The target is NrdI, the class Ib ribonucleoside-diphosphate reductase assembly flavoprotein from Macrococcus.

Target sequence: MKKIKIVYYSRTGNVKAFVERYLNEYETVDISEVKAINTPYVLITPTYDFGQVPEVVTKWLRKNNGCMVGVIASGNMAWGKLYGHAGDVLSDMYDVPLLAKFELRGNVADGMRIEYELERLLDEKGKIL

Starting minibinder sequence: SEEEREARRLRKRLARLFGRLLWLLRDPSSDLDEIERVLEQIKAVIRQVKDVSPSAKEEDIAILEKVVARAEAELERRRAAQ

In silico complex, binder last:
């Protein structure tokens, strides 16, 4: 099966470092390099202080949410229940699964979990379609 | 290199097993024998990675072994609750 496309935003480099190190077999695209996307994709977004979705992400999604099939969020565990809250917000707003949260640059276990979730998401869509 | 190709193959197998393990652990009603079987397979693959690729990052291996230990503790907790 074809691997699902990943669209990400990375302000501080944490998300970029994560996708490059642990999701290097996937087609990954920085949000700033794509104006419109018409194929299924999973979004990876950082979480800003107080659990906020970055404004860049919300503005881009106004035009591009139609093909988003899942979301992954990064955060900082120091925020407690607001850790990765941007993922909860977007999952709720667009009715897509929140596949995972990871802290900062993530680690190998985050990468393995996310790989599994991406494969399951694609398999579930194949069964329905 | 042959070492790199084998390590990549083992990493892929490990990712599938690890993802399966985490999926099973989300559901408190999962078959405990299946969780145990997956854990044993993960441990075996980790040993193979260490044998085949001495250059494997020690930090990554330590993280995986910590997650395995947490999963084993959770399995023990669930078995005791039966």
């Amino acid at each position: 099966m074809k691997k699902i496309k990943i669209v990400y935003y990375s302000r501080t480099g944490n998300v970029k470092a994560f996708v490059e190190r642990y999701l290097n077999e996937y087609e990954t695209v920085d949000i700033s390099e794509v104006k419109a996307i018409n194929t299924p994709y999973v979004l990876i977004t950082p979480t800003y202080d107080f659990g906020q979705v970055p404004e860049v992400v919300t503005k881009w999604l106004r035009k591009n949410n139609g093909c988003m099939v899942g979301v992954i969020a990064s955060g900082n565990m120091a925020w407690g229940k607001l850790y990765g809250h941007a993922g909860d917000v977007l999952s709720d707003m667009y009715d897509v699964p929140l596949l995972a949260k990871f802290e900062l640059r993530g680690n190998v276990a985050d990468g393995m979990r996310i790989e599994y979730e991406l494969e399951r998401l694609l398999d579930e869509k194949g069964k329905i379609l | 290199s042959e070492e790199e190709r084998e390590a990549r193959r083992l990493r892929k197998r490990l990712a599938r097993l690890f993802g399966r393990l985490l999926w099973l652990l989300r559901d408190p009603s999962s078959d405990l024998d299946e969780i145990e079987r997956v854990l044993e397979q993960i441990k075996a693959v980790i040993r193979q990675v260490k044998d085949v690729s001495p250059s494997a990052k020690e930090e990554d291996i330590a993280i995986l072994e910590k997650v395995v230990a947490r999963a084993e503790a959770e399995l023990e907790r669930r078995r005791a609750a039966q």

All structures and outcomes below are computed predictions, and none has been checked by experiment.

## Variant 1

What does G19M+R26Y, in the binder's first helix, do to the complex?

Prediction: The pair is predicted to destabilize it. In the parent sequence, G19 only grazes target Y116, while R26 forms a salt bridge with target E117. The variant cannot be placed reliably on the target. Tyrosine gives up the charge pairing and methionine adds bulk where there was no side chain, so either could be responsible. Both changes are dropped.

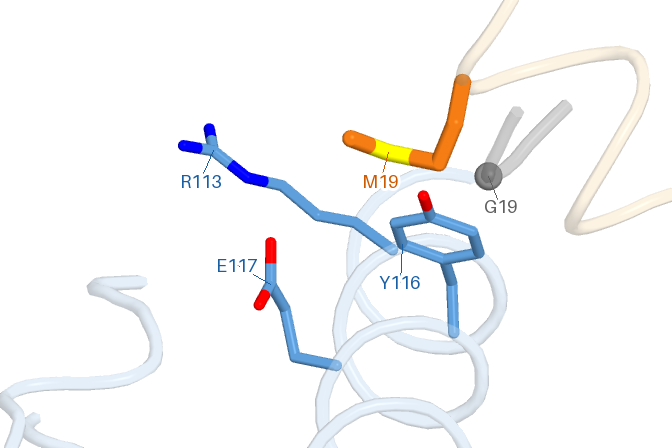
G19M near target R113, Y116 and E117, with the old side chain in gray, the new one in orange and target residues in blue. Throughout, dashed lines are the polar contacts of just the one model drawn; only those that persist from model to model count as bonds in the text.

## Variant 2

How does R16F, also in helix 1, affect binding?

Prediction: Predicted binding is about the same. Binder R16 forms a salt bridge with target E119, whereas F16 rests against target Y116. Binder K12 also comes near the like charge of target K3. The new ring contact seems roughly to offset the electrostatic costs, and the parent sequence stays as it is.

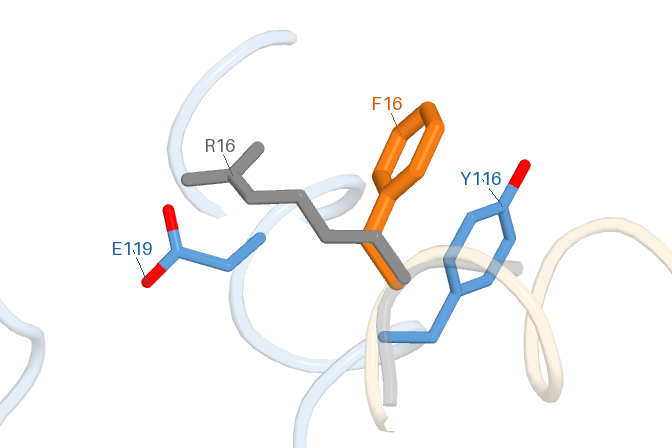
R16F with target Y116 and E119.

## Variant 3

What follows from D60V+V67S in helix 3?

Prediction: The calculation disfavors this variant. Binder D60 pairs with target R21 and lies against target V108, and binder V67 just reaches target A109. After the changes, no dependable bound arrangement emerges. Valine cannot form the salt bridge and serine offers less nonpolar surface, but their effects are not separated. Neither is kept.

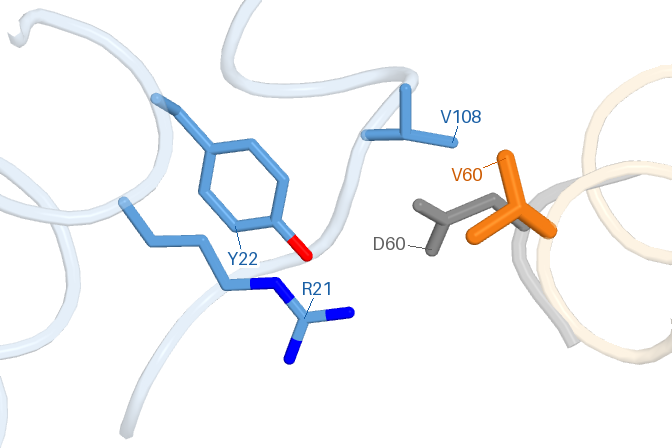
D60V laid onto the parent's pose, with target R21, Y22 and V108.

## Variant 4

How does R16F+A62E+R70Q compare with the parent sequence?

Prediction: This combination is predicted to stabilize the complex. Binder F16 again exchanges the salt bridge to target E119 for contact with target Y116, and binder K12 again approaches target K3. Positions 62 and 70, in helix 3, make no lasting contact before or after, but binder E59 gains a salt bridge to target R21.

Since R16F alone was neutral, the helix 3 changes probably contribute indirectly, perhaps by making that helix more negative near the target's arginine. All three enter the parent sequence.

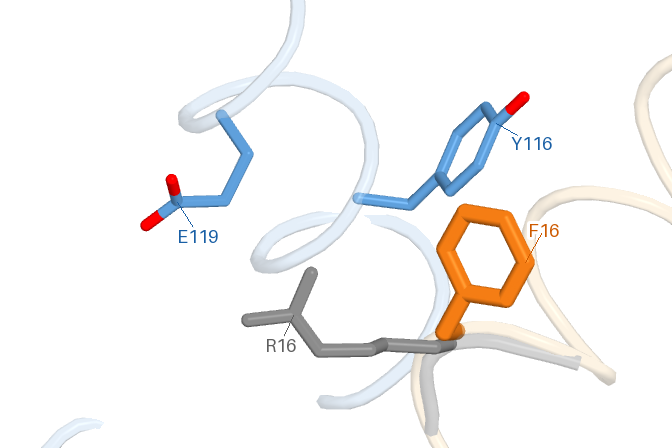
R16F, as part of this variant, with target Y116 and E119.

## Variant 5

What is the effect of F18M in helix 1 together with E72A in helix 3?

Prediction: Predicted binding is stronger. Binder position 18 sits against target M112 as either phenylalanine or methionine, and position 72 stays out of contact. Elsewhere, binder R20 gains a hydrogen bond to target Y116, while binder R11 loses its salt bridge to target E115. A flexible methionine may fit M112 better than a rigid ring, although E72A could share the credit. Both changes are carried forward.

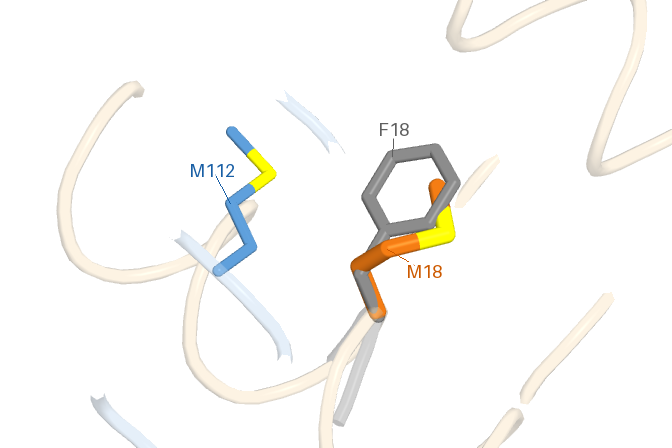
F18M with target M112.

## Variant 6

How does the binder fare with L14S+F16Y+D60E?

Prediction: These changes are predicted to weaken binding greatly. In helix 1, L14 lies against target M112, which the smaller, polar S14 hardly reaches. Binder Y16 keeps the contact with target Y116, and E60 in helix 3 keeps those with target R21 and V108. Reduced nonpolar cover for M112 is a plausible cause, but L14S is not tested alone. The parent sequence is retained.

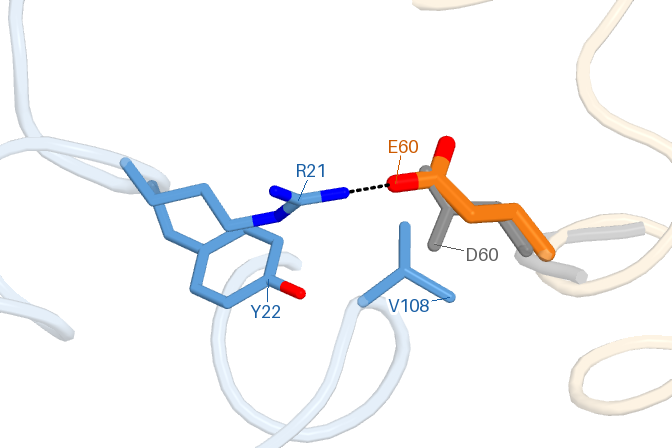
D60E with target R21, Y22 and V108.

## Variant 7

What happens with A15E in helix 1 and I63L+L64I in helix 3?

Prediction: Predicted binding is much weaker. In the parent sequence, A15 meets target M112, I63 meets target N107 and V108, and L64 meets target V108, A109 and M112. The variant has no trustworthy binding position. Glutamate brings bulk and charge to a nonpolar contact, and exchanging leucine and isoleucine moves the side-chain branches. Any of these could spoil the fit, and none is kept.

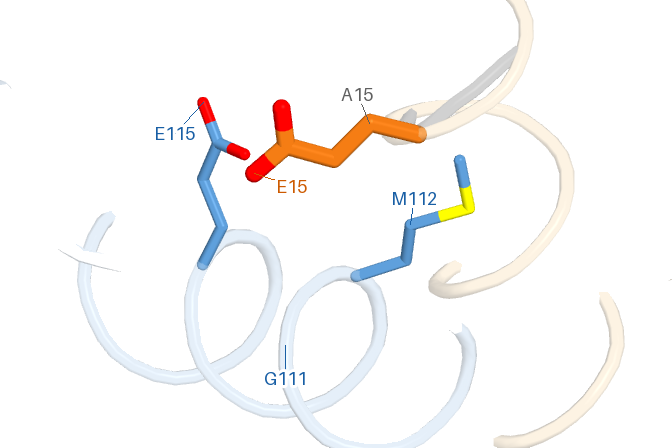
A15E laid onto the parent's pose, with target G111, M112 and E115.

## Variant 8

What does the calculation make of R20S+V67P?

Prediction: It strongly disfavors the pair. Binder R20, in helix 1, lies along target Y116 and hydrogen bonds to it, while binder V67 brushes target A109. How the variant would sit on the target is uncertain. Serine is probably too short to replace arginine's contacts, and proline, lacking a backbone NH, may distort helix 3. The variant is set aside.

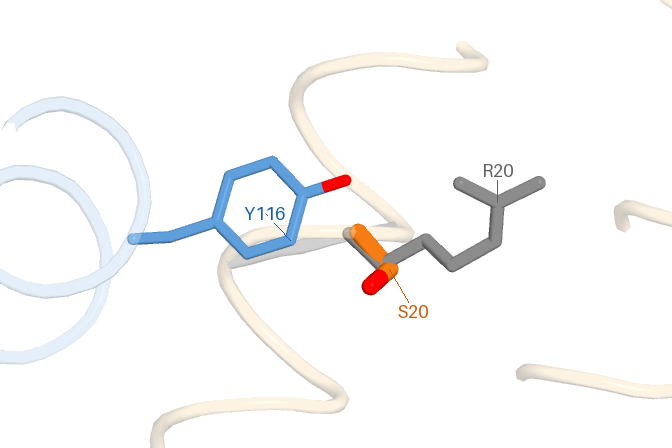
R20S laid onto the parent's pose, with target Y116.

## Variant 9

How does the single change V68A, in helix 3, affect the complex?

Prediction: V68A is predicted to stabilize the complex. Neither valine nor alanine makes a persistent contact with the target here, so the contacts do not explain the gain. Alanine suits a helix better than valine does, which might steady the stretch carrying binder I63 and L64. The change joins the parent sequence.

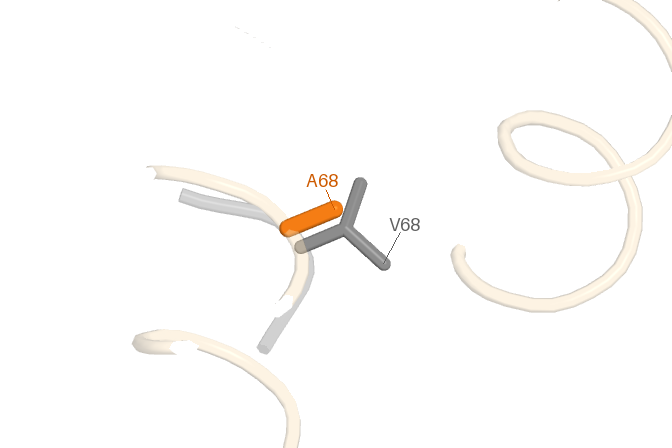
V68A, with no target residue close enough to be drawn.

## Variant 10

What comes of R8Y+F16L in helix 1?

Prediction: The calculation shows no clear preference. Binder R8 has no regular partner, but Y8 touches and hydrogen bonds to target E25. Binder L16 takes over the contact with target Y116, suggesting that a ring is not essential there. Binder K12 gains salt bridges to target E25 and E115 but nears target K3, and binder R20 loses its hydrogen bond to Y116. Gains and losses appear to cancel, and the parent sequence stands.

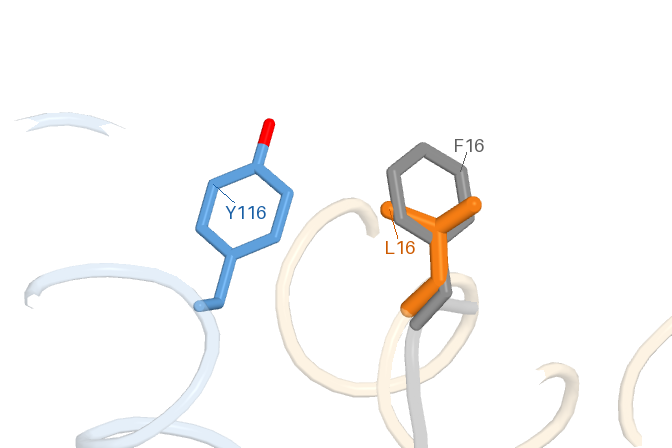
F16L with target Y116.

## Variant 11

How does R8Y+L14E+D60M affect binding?

Prediction: The three changes are predicted to weaken binding sharply. In the parent's helix 1, R8 is unengaged and L14 now only skims target M112. In helix 3, D60 contacts target R21 and V108. The variant finds no reliable placement. R8Y was tolerated alongside F16L, so suspicion falls on the new charge at position 14 or the lost salt bridge at position 60. Nothing is carried forward.

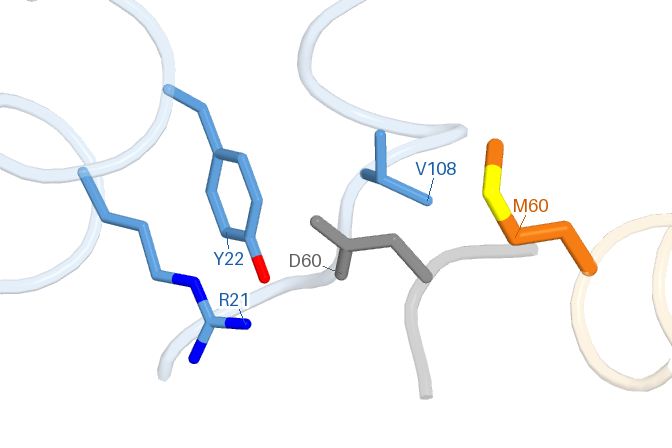
D60M laid onto the parent's pose, with target R21, Y22 and V108.

## Variant 12

What does W23H in helix 1 do when joined by V67T in helix 3?

Prediction: The pair is favored by the calculation. Binder W23 rests against target Y116 and R120. H23 keeps those contacts, also reaches target E117, and hydrogen bonds to E117 and R120. Histidine can both donate and accept hydrogen bonds, which may suit these oppositely charged neighbors.

Binder T67 settles against target A109, which valine only brushed. Binder R26 gains hydrogen bonds to the backbone of target loop residues L98 and L99, while binder R20 loses its bond to Y116. The benefit cannot be assigned to either change alone, and both enter the parent sequence.

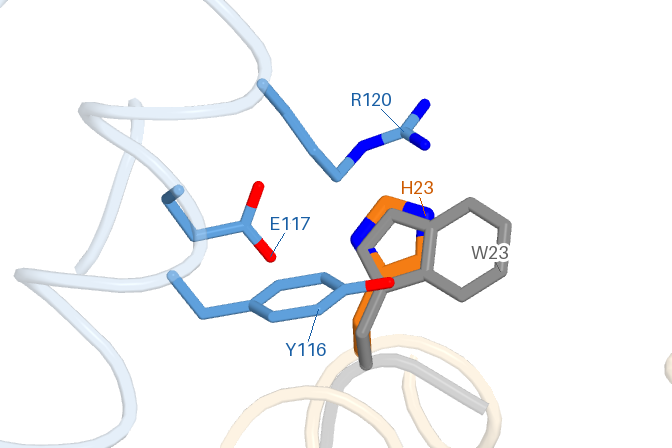
W23H with target Y116, E117 and R120.

## Variant 13

What is the result of E3R+E4A+E76A?

Prediction: Predicted binding is essentially unchanged. Binder positions 3 and 4 begin helix 1, position 76 lies late in helix 3, and none engages the target before or after. Charge at these positions seems to matter little, and the changes are not adopted.

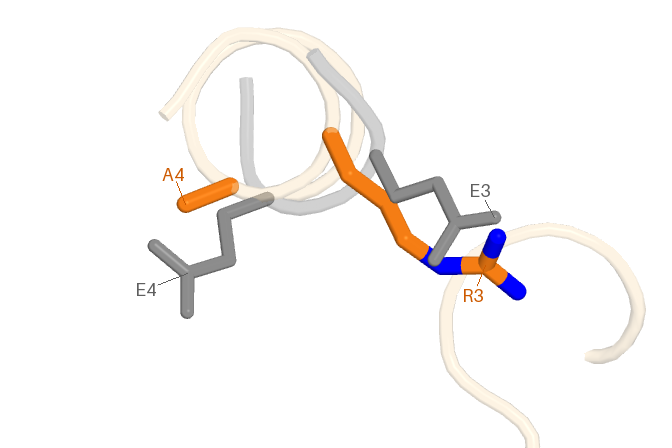
E3R and E4A, with no target residue close enough to be drawn.

## Variant 14

What does D60E do on its own?

Prediction: It is predicted to leave the complex about as stable as before. Like aspartate, binder E60 forms a salt bridge with target R21 and touches target V108, so either acid appears to serve. This suggests that the loss in variant 6 came from L14S, F16Y or the combination. The parent sequence keeps D60.

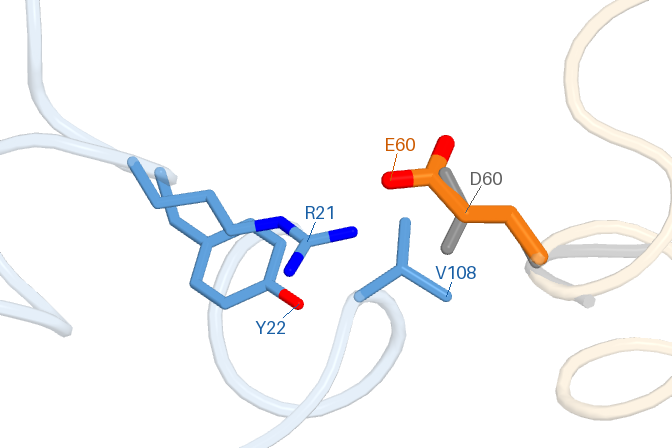
D60E alone, with target R21, Y22 and V108.

## Variant 15

How does the complex respond to I63Y in helix 3?

Prediction: I63Y is predicted to destabilize it severely. Binder I63 lies against target N107 and V108. Tyrosine keeps both contacts, reaches target A109 and hydrogen bonds to N107, and binder E59 gains a salt bridge to target R21. However, binder T67 loses contact with A109, and binder R26 loses its hydrogen bond to the backbone of target L98. The larger ring may shift the binder enough to outweigh the added contacts. I63 stays.

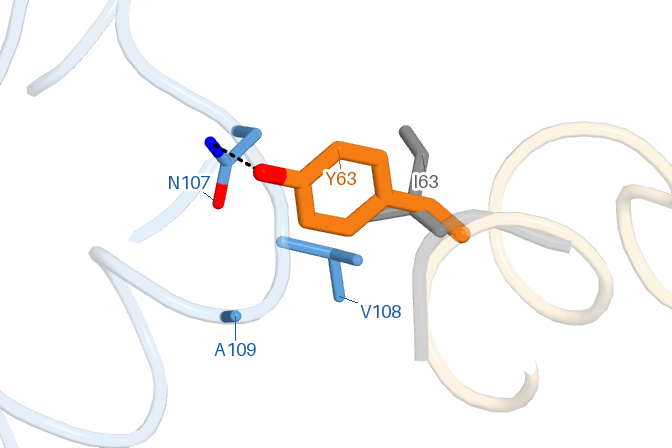
I63Y with target N107, V108 and A109.

## Variant 16

What is the effect of A71S in helix 3?

Prediction: The calculation treats it as roughly neutral. Binder position 71 makes no sustained target contact as alanine or serine, so the added hydroxyl has no evident partner across the interface. The parent sequence keeps alanine.

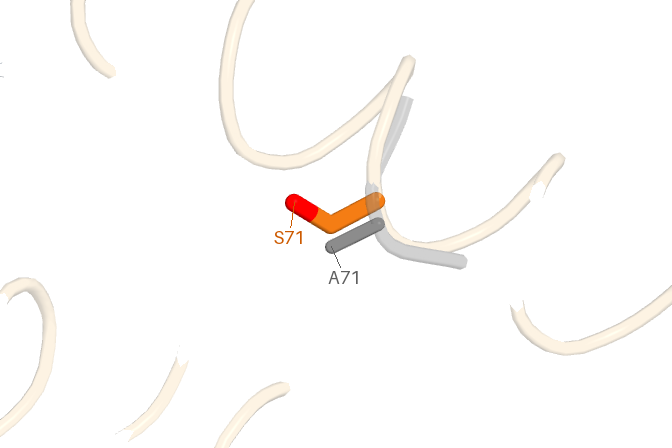
A71S, with no target residue close enough to be drawn.

## Variant 17

How does M18W, in helix 1, affect binding?

Prediction: Predicted binding is far weaker. Binder W18 still meets target M112, binder L14 gains contact there, and binder R8 reaches target E25. But binder R20 leaves target Y116, binder H23 loses its hydrogen bond to target E117 and its packing against target R120, and binder K12 nears the like charge of target K3. Tryptophan is bulkier than methionine or phenylalanine and may lever the far end of helix 1 away. M18 is retained.

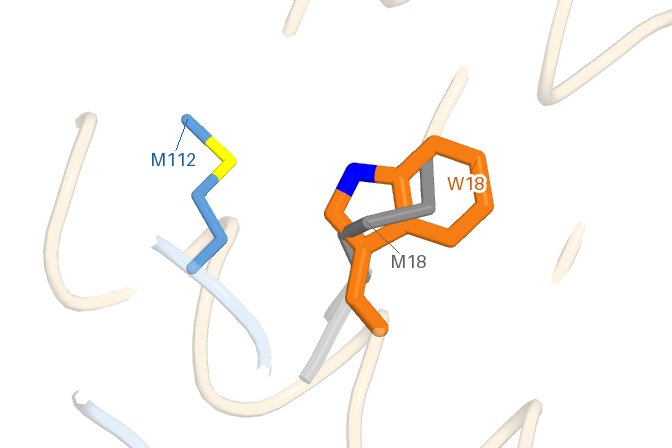
M18W with target M112.

## The resulting design

The best design overall is variant 12, which carries R16F+F18M+W23H+A62E+V67T+V68A+R70Q+E72A. Its predicted binding is much stronger than that of the starting design, and its interface is modelled with confidence.

Final sequence: SEEEREARRLRKRLAFLMGRLLHLLRDPSSDLDEIERVLEQIKAVIRQVKDVSPSAKEEDIEILEKTAAQAAAELERRRAAQ

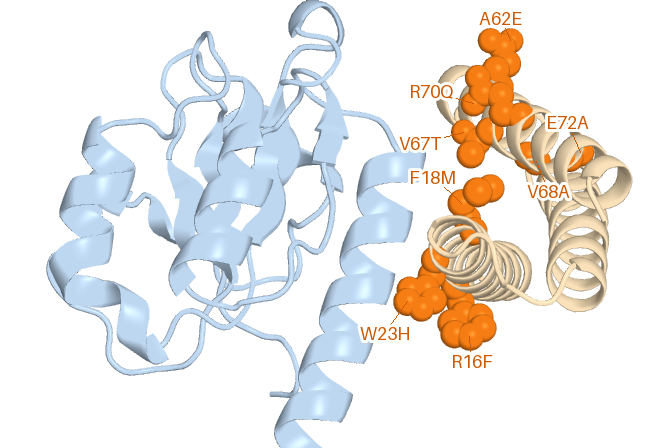
The final complex, with the target in pale blue, the binder in pale orange and the side chains that differ from the start as orange spheres.

## What the predictions favor against NrdI

At the center, the predictions favor small or medium nonpolar side chains around target V108, A109 and M112, supplied by binder A15, M18, I63 and L64, with T67 beside A109. Tryptophan at 18 and tyrosine at 63 are each strongly disfavored, even though they add contacts. Variants with a polar or charged residue at 14 or 15, or proline at 67, also fare badly, though always alongside other changes.

Around target Y116, the favored design places F16, R20 and H23, and leucine appears acceptable at 16. Binder L22 lies against target R113. Polar partners complete this side: binder H23 hydrogen bonds to target E117 and R120, and binder R26 pairs with E117 and reaches the backbone of target L98 and L99, despite the like charge of R113 nearby.

Facing target R21, the predictions favor an acid at binder position 60, either aspartate or glutamate. Every variant that removes this acid, R20 or R26 is predicted to bind more weakly, although none isolates that loss. Away from the interface, changes at binder positions 3, 4, 71 and 76 make little difference, while alanine is favored over valine at 68, possibly because it supports the helix that presents the contacts.